Designing a minibinder for an Eco57I methylase domain protein

The target is an Eco57I restriction-modification methylase domain-containing protein from Gluconobacter.

Target sequence: KLAERYDLVIGNPPFSNRTVRGTDELGRLGLSLHDYFIARSISRLRPGALAMFVTSRWTMDKSDAGARRTIFETADFVGGVRLPAGAMRDDAGTDVVVDVLVFRRRAPGEDAGDATWLDVAALADTDQGEGPLRINRYFAENGQQVLGRHDWTSGQFGPEYTCKANPL

Starting binder sequence: DEFEKVMEKLLEVFKRALEASEEDREEAIKELRKKARKRRKKKKYKSYKDLGSLISYMFKVFAYYLKKNLGKDINLEFFPLDN

This is the structural model for those sequences.
Amino acid sequence: KLAERYDLVIGNPPFSNRTVRGTDELGRLGLSLHDYFIARSISRLRPGALAMFVTSRWTMDKSDAGARRTIFETADFVGGVRLPAGAMRDDAGTDVVVDVLVFRRRAPGEDAGDATWLDVAALADTDQGEGPLRINRYFAENGQQVLGRHDWTSGQFGPEYTCKANPL
Amino acid sequence: DEFEKVMEKLLEVFKRALEASEEDREEAIKELRKKARKRRKKKKYKSYKDLGSLISYMFKVFAYYLKKNLGKDINLEFFPLDN
Repeated sequence: KLAERYDLVIGNPPFSNRTVRGTDELGRLGLSLHDYFIARSISRLRPGALAMFVTSRWTMDKSDAGARRTIFETADFVGGVRLPAGAMRDDAGTDVVVDVLVFRRRAPGEDAGDATWLDVAALADTDQGEGPLRINRYFAENGQQVLGRHDWTSGQFGPEYTCKANPL
Repeated sequence: DEFEKVMEKLLEVFKRALEASEEDREEAIKELRKKARKRRKKKKYKSYKDLGSLISYMFKVFAYYLKKNLGKDINLEFFPLDN
């Protein structure tokens, strides 16, 4: 048991949408496995210290901000980088868009920082007849943090967002 | 090129994570860049599928650098084995 002792956490949680069911406070929130991993890892940091993760885009892009709000209770989002699909694969072997995310655990009494990363935004040129696709406002507004191009692809349930690689 | 762009963006992220003096930060980044380029010579990076390996490698090298050179207490969890 390693509460609040680390100067840095670096993690690459499994890319899984399975819901965590556990007996601890975080485990009772119904988070996906990778969101639970992120929140738990941050709880192990000393105040003021950083956590860095490679995770699926869904931490940032899920319309339901529950996981992001949970993390935001104790940590600020420092910044991130979005990678094009094909750099990594999920548990099912499917190419996925992944993000490198950096968080900072706040010190006791410190005010919360910028909250724009809690929101998702519509991507104008992505409407294929079912409304525009949505990604996290941070990546929608900060294209320089995206190492590729916002795009769409045919998904199992209609159009879905992707990030396409620039030509090599 | 795209390898260099990804490498440099990751180095920017790692630089933000360092609490060391400006001189130590620059030395750490220089060493990490050197190692990434050396790995490129050993492995051909032909497509974006190869970048997962680069990312995992750079995170691993960064964590080891911090433990060895700066005495940081680091929790390093679950990285791909392709190094």

Nothing here is measured: every structure and outcome comes from a computer prediction.

1. Problem: The starting design is the current lead, and its loop residue S47 only grazes the target's L168. What does the change S47V do? Solution: Predicted affinity decreases sharply, and the candidate has no reliable placement on the target. So faint a contact does not explain this; perhaps the loop needs a small or polar residue to keep its shape.

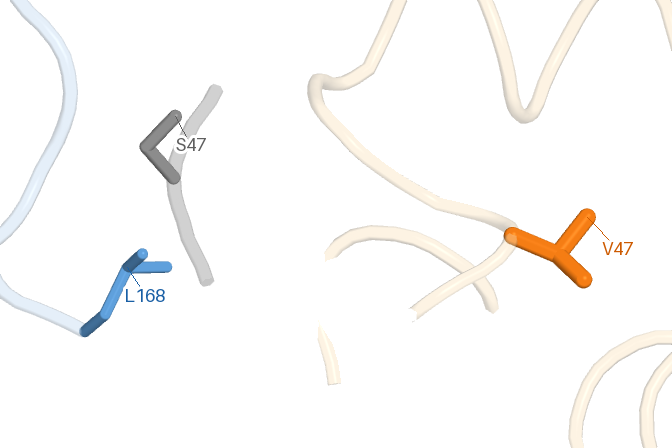
S47V overlaid on the lead's pose near target L168, with the old side chain gray, the new one orange and target residues blue. These views use one predicted model apiece and draw its polar contacts as dashes; a bond that most other predictions lack is treated as absent in the text.

2. Problem: Binder L10 in helix 1 rests on target V100, F62 in helix 3 on target M52, and loop residue F79 on target I10 and G11. How do L10F, F62H and F79L fare together? Solution: The candidate ranks far worse, with no convincing complex. Losing two phenyl rings may weaken hydrophobic packing, but this candidate cannot separate the three changes.

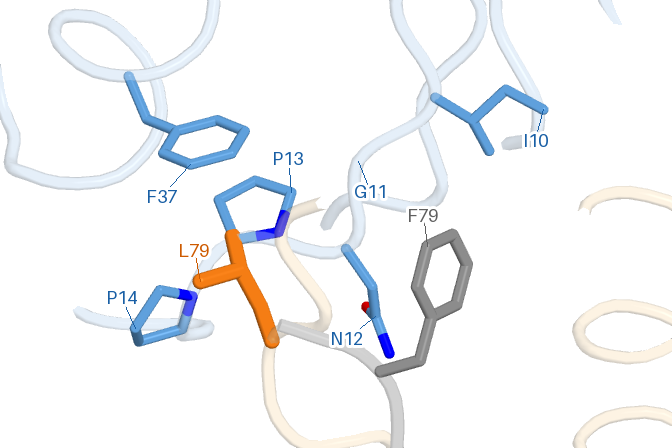
F79L overlaid on the lead's pose, with target I10, G11, N12, P13, P14 and F37.

3. Problem: What happens with L10F alone, which enlarges the binder side chain lying against target V100? Solution: Predicted affinity is essentially unchanged, so the current lead stays. F10 reaches target V81 and L83 as well as V100, while binder K72 comes near the similarly charged target R46. The ring seems tolerated, which points to F62H, F79L or the combination as the cause of the previous loss.

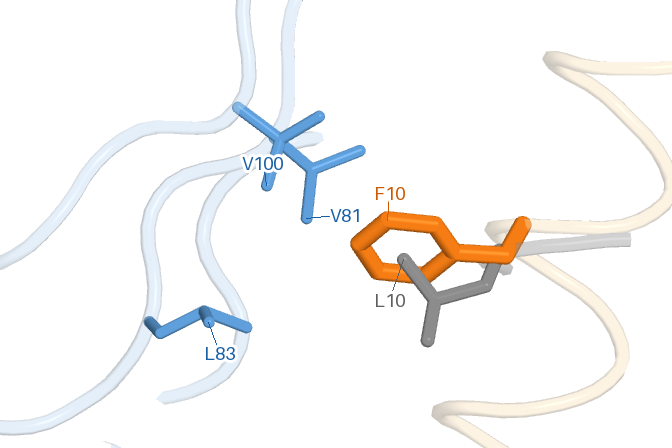
L10F with target V81, L83 and V100.

4. Problem: L10E puts a carboxylate where the binder's leucine meets target V100. How does this candidate rank? Solution: It ranks far below the current lead, and its position on the target becomes uncertain. Since leucine and phenylalanine both fit, the likely cost is burying a charge among nonpolar side chains that cannot replace its surrounding water.

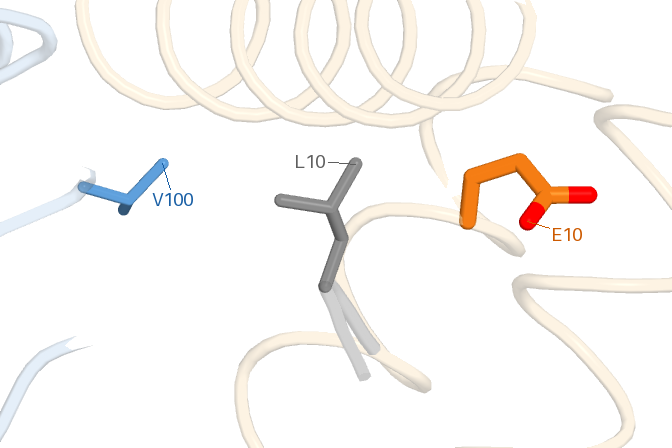
L10E overlaid on the lead's pose beside target V100.

5. Problem: Binder K46 brushes target L168, Y48 in helix 3 lies against target P84, A165 and L168, and K72 touches target D7. What follows from K46I, Y48V and K72V? Solution: The set is predicted to impair binding severely, and no dependable pose emerges. Valine lacks both tyrosine's broad ring and lysine's reach and charge, but any of the three changes could be responsible.

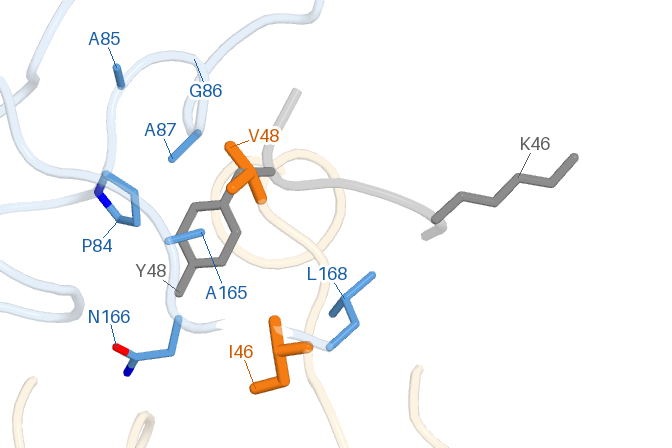
Y48V and K46I with target P84, A85, G86, A87, A165, N166 and L168.

6. Problem: Binder Y48 touches target P84, A165 and L168, and F79 touches target I10 and G11. In the binder's strand, N75 leans on target Y6 and shares backbone hydrogen bonds with target L8 and I10. What do Y48D, N75K and F79Y do? Solution: The candidate underperforms heavily in silico and cannot be placed with confidence. Added charge or polarity beside largely nonpolar surfaces is a plausible cause, though no single change is isolated.

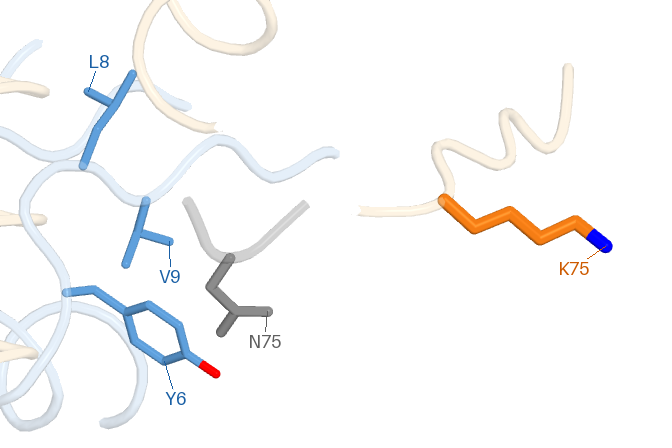
N75K overlaid on the lead's pose, with target Y6, L8 and V9.

7. Problem: The binder's loop residue K46 makes only glancing contact with target L168. What is the effect of K46M? Solution: It is expected to reduce affinity greatly, leaving the binding mode unresolved. The contacts offer no explanation. The loop may prefer a charged, water-facing residue, which would also fit the earlier candidate containing K46I.

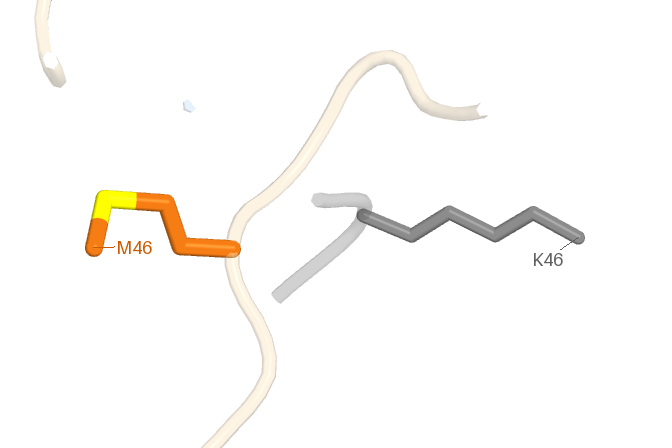
K46M overlaid on the lead's pose, with no target residue near enough to draw.

8. Problem: A17 in the binder's helix 1 sets its methyl group against target L50. How does A17M compare? Solution: Predicted affinity decreases steeply, and no trustworthy complex is found. Methionine is nonpolar like its target neighbor, so the likelier difficulty is fitting a long side chain into a tight space.

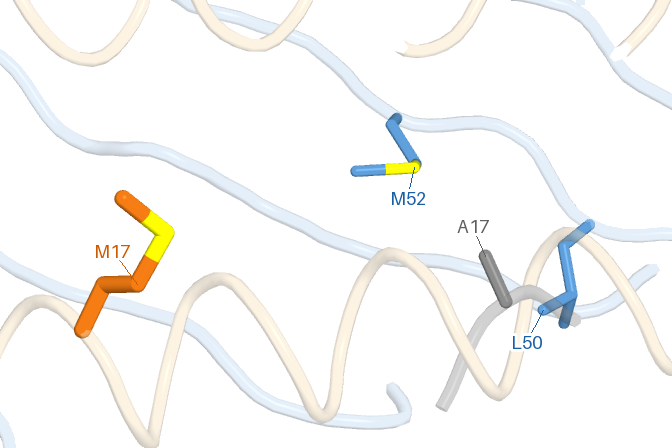
A17M overlaid on the lead's pose, with target L50 and M52.

9. Problem: Binder K9 lies along target V81 and L147 and hydrogen-bonds to Q145, while binder V13 meets target V102. Binder E77 touches target F37 and pairs its backbone with that of I10. What comes of K9E, V13T and E77Y? Solution: This candidate ranks much worse and lacks a credible pose. The charge reversal, the hydroxyl at a nonpolar contact and the replacement of an acid by a bulky ring could each contribute.

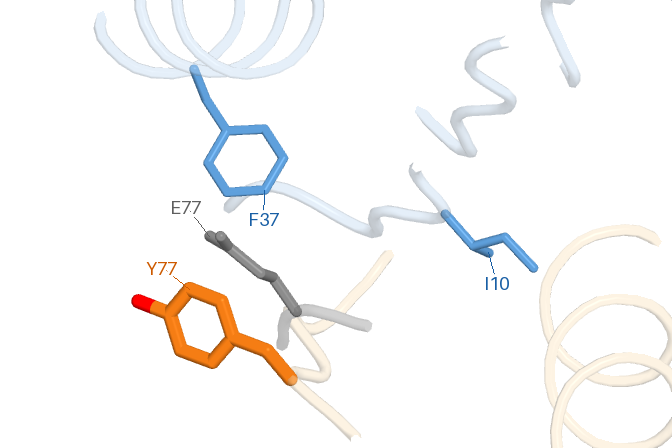
E77Y overlaid on the lead's pose, with target I10 and F37.

10. Problem: The ring of F14, in the binder's helix 1, sits against target M52. What does F14N do? Solution: The change is predicted to impair binding strongly, with no well-defined complex. A small polar amide probably cannot replace the ring's packing against methionine, and the binder's own fold may suffer too.

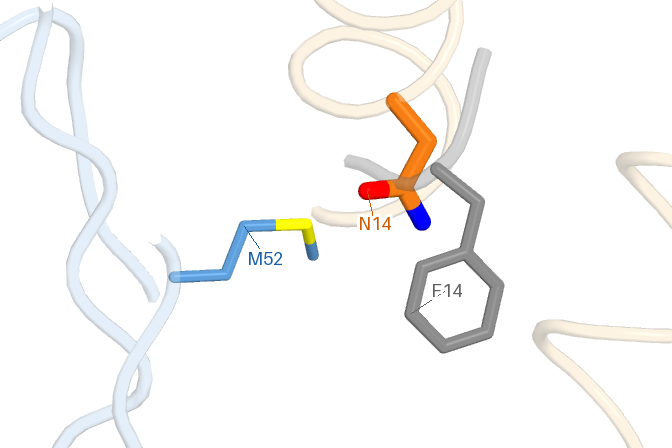
F14N overlaid on the lead's pose beside target M52.

11. Problem: Near the start of the binder's helix 1, E2 touches target L168. How does E2L fare? Solution: It outperforms the starting design by a wide margin in silico and becomes the current lead. L2 settles against target P84 and L147. Binder K5, V13 and R16 gain contacts with target L147, G79 and V78, respectively, although binder I55 loses target L83. Leucine probably suits this nonpolar patch better than glutamate and helps seat the whole helix.

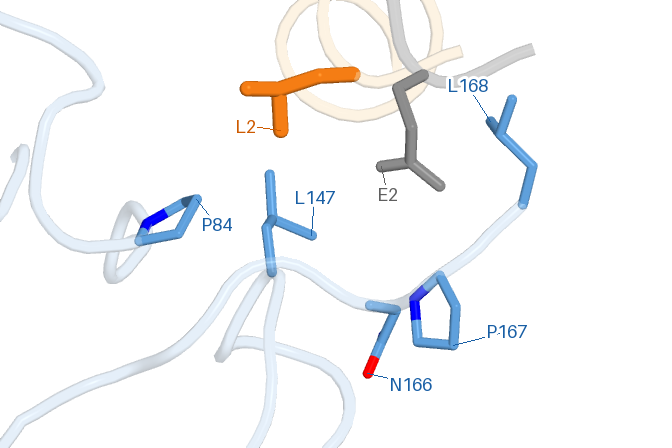
E2L with target P84, L147, N166, P167 and L168.

12. Problem: In the current lead, A17 touches target L50, and its backbone hydrogen-bonds to target R104. What is the effect of A17R? Solution: A large reduction in affinity is expected. The binder shifts, with R17 against target V78 and near the positive R104. Binder L2, V6 and L10 gain contacts, but R16 leaves target V78 and E19 loses its salt bridge to target R104. Repulsion may contribute, though bulk would explain both this result and A17M.

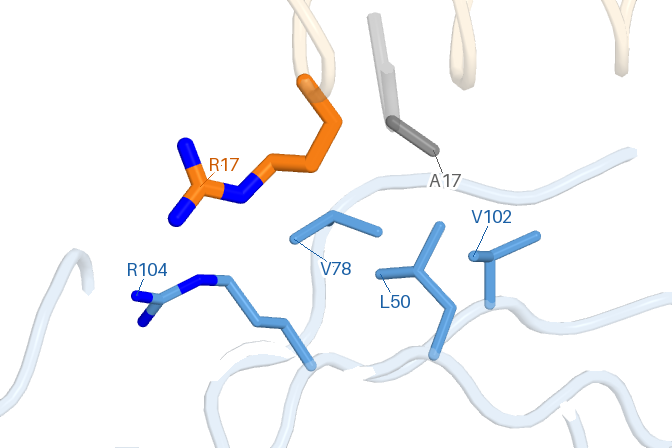
A17R with target L50, V78, V102 and R104.

13. Problem: Strand residue D73 of the current lead only skims target D7 and R46. What happens with D73Y? Solution: The candidate ranks far worse, and its placement is unreliable. Those light contacts do not account for the loss. In the starting design, D73 pairs its backbone with target D7 and L8, so a bulky ring might disturb the alignment of the strands.

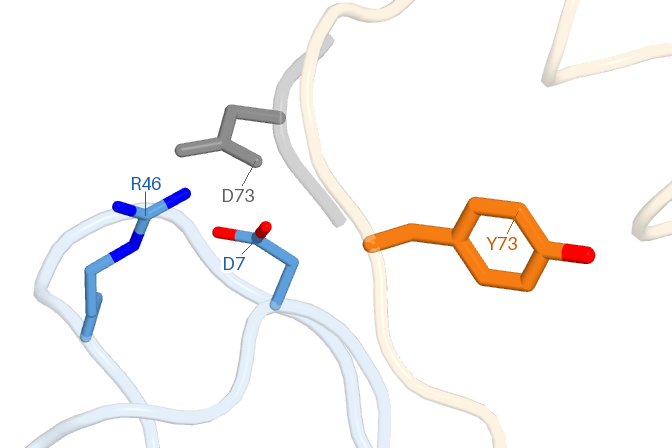
D73Y overlaid on the lead's pose, with target D7 and R46.

14. Problem: Binder V6 in helix 1 touches target L147. In the binder's helix 3, D50 has no lasting target contact and L51 meets target A87. How do V6F, D50Q and L51M perform together? Solution: Predicted affinity increases, and this candidate becomes the current lead. F6 spans target V81, L83, V100 and L147, M51 reaches target L83 as well as A87, and Q50 still has no steady partner. Nearby contacts rearrange, with binder L10 leaving target V100. Fuller coverage of the hydrophobic surface is the likely reason, but no one change can take the credit.

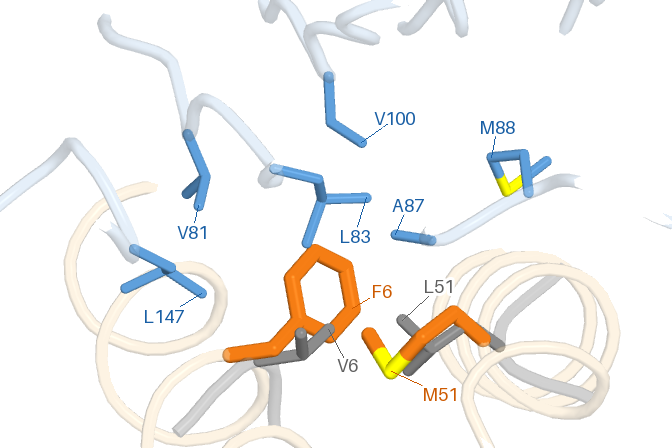
V6F and L51M with target V81, L83, A87, M88, V100 and L147.

15. Problem: P80, in the binder's C-terminal loop, has no consistent target contact in the current lead. What does P80G do? Solution: The candidate ranks worse, so proline stays. G80 just brushes target N12. Binder N75 gains hydrogen bonds to target R5 and D7, but binder K72 loses its packing and D73 a backbone bond with that same D7, and binder Y48 leaves target A165. Glycine's flexibility may loosen the tail and the adjoining strand.

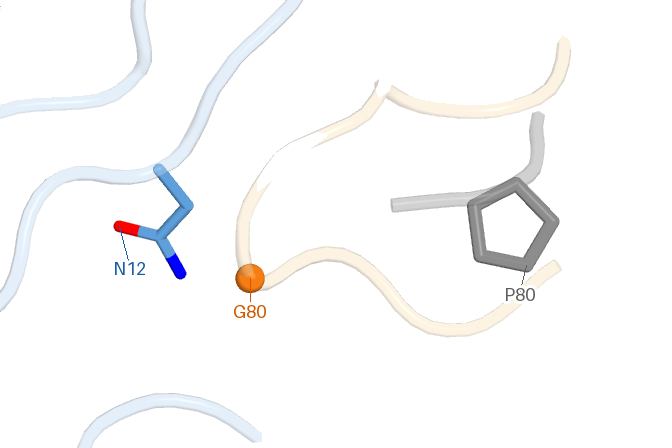
P80G near target N12, with the previous binder overlaid on the candidate's pose.

The best design overall carries E2L, V6F, D50Q and L51M, and it ranks far better than the start, with a confidently predicted interface.

Final binder sequence: DLFEKFMEKLLEVFKRALEASEEDREEAIKELRKKARKRRKKKKYKSYKQMGSLISYMFKVFAYYLKKNLGKDINLEFFPLDN

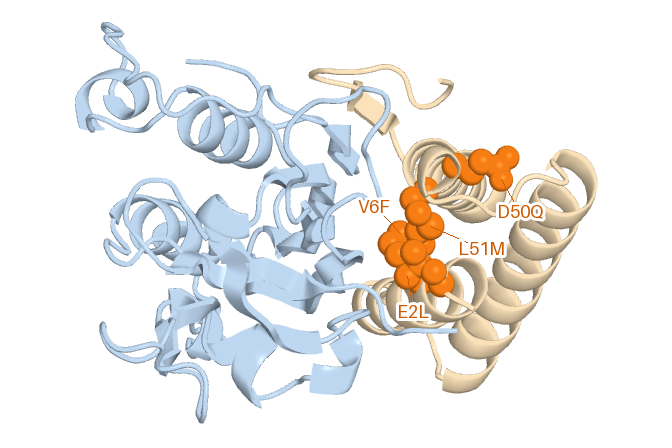
The whole final complex, with the target pale blue, the binder pale orange and side chains that differ from the start as orange spheres.

The predictions favor a binder that covers the target's hydrophobic strands with nonpolar side chains. On the binder's helix 1, that means leucine at position 2 against target P84 and L147, leucine or phenylalanine at 10, a ring at 14 against target M52, and a small residue at 17 beside target L50. Binder F6 and M51, favored as a set with Q50, close in around target L83, while I55, F59 and F62 of helix 3 cover the surface around target V100 and M52.

Polar contacts border this core in the model. Binder D73, N75 and E77 pair their backbones with target D7, L8 and I10, binder E19 forms a salt bridge with target R104, and E77 does so with target R40 and R44. The predictions disfavor an acid at binder position 10, a small polar residue at 14 and long side chains at 17. They also favor keeping the binder's K46, S47, D73 and P80, where the changes tried lower predicted affinity even though the replaced residues make little contact with the target in the leads being changed.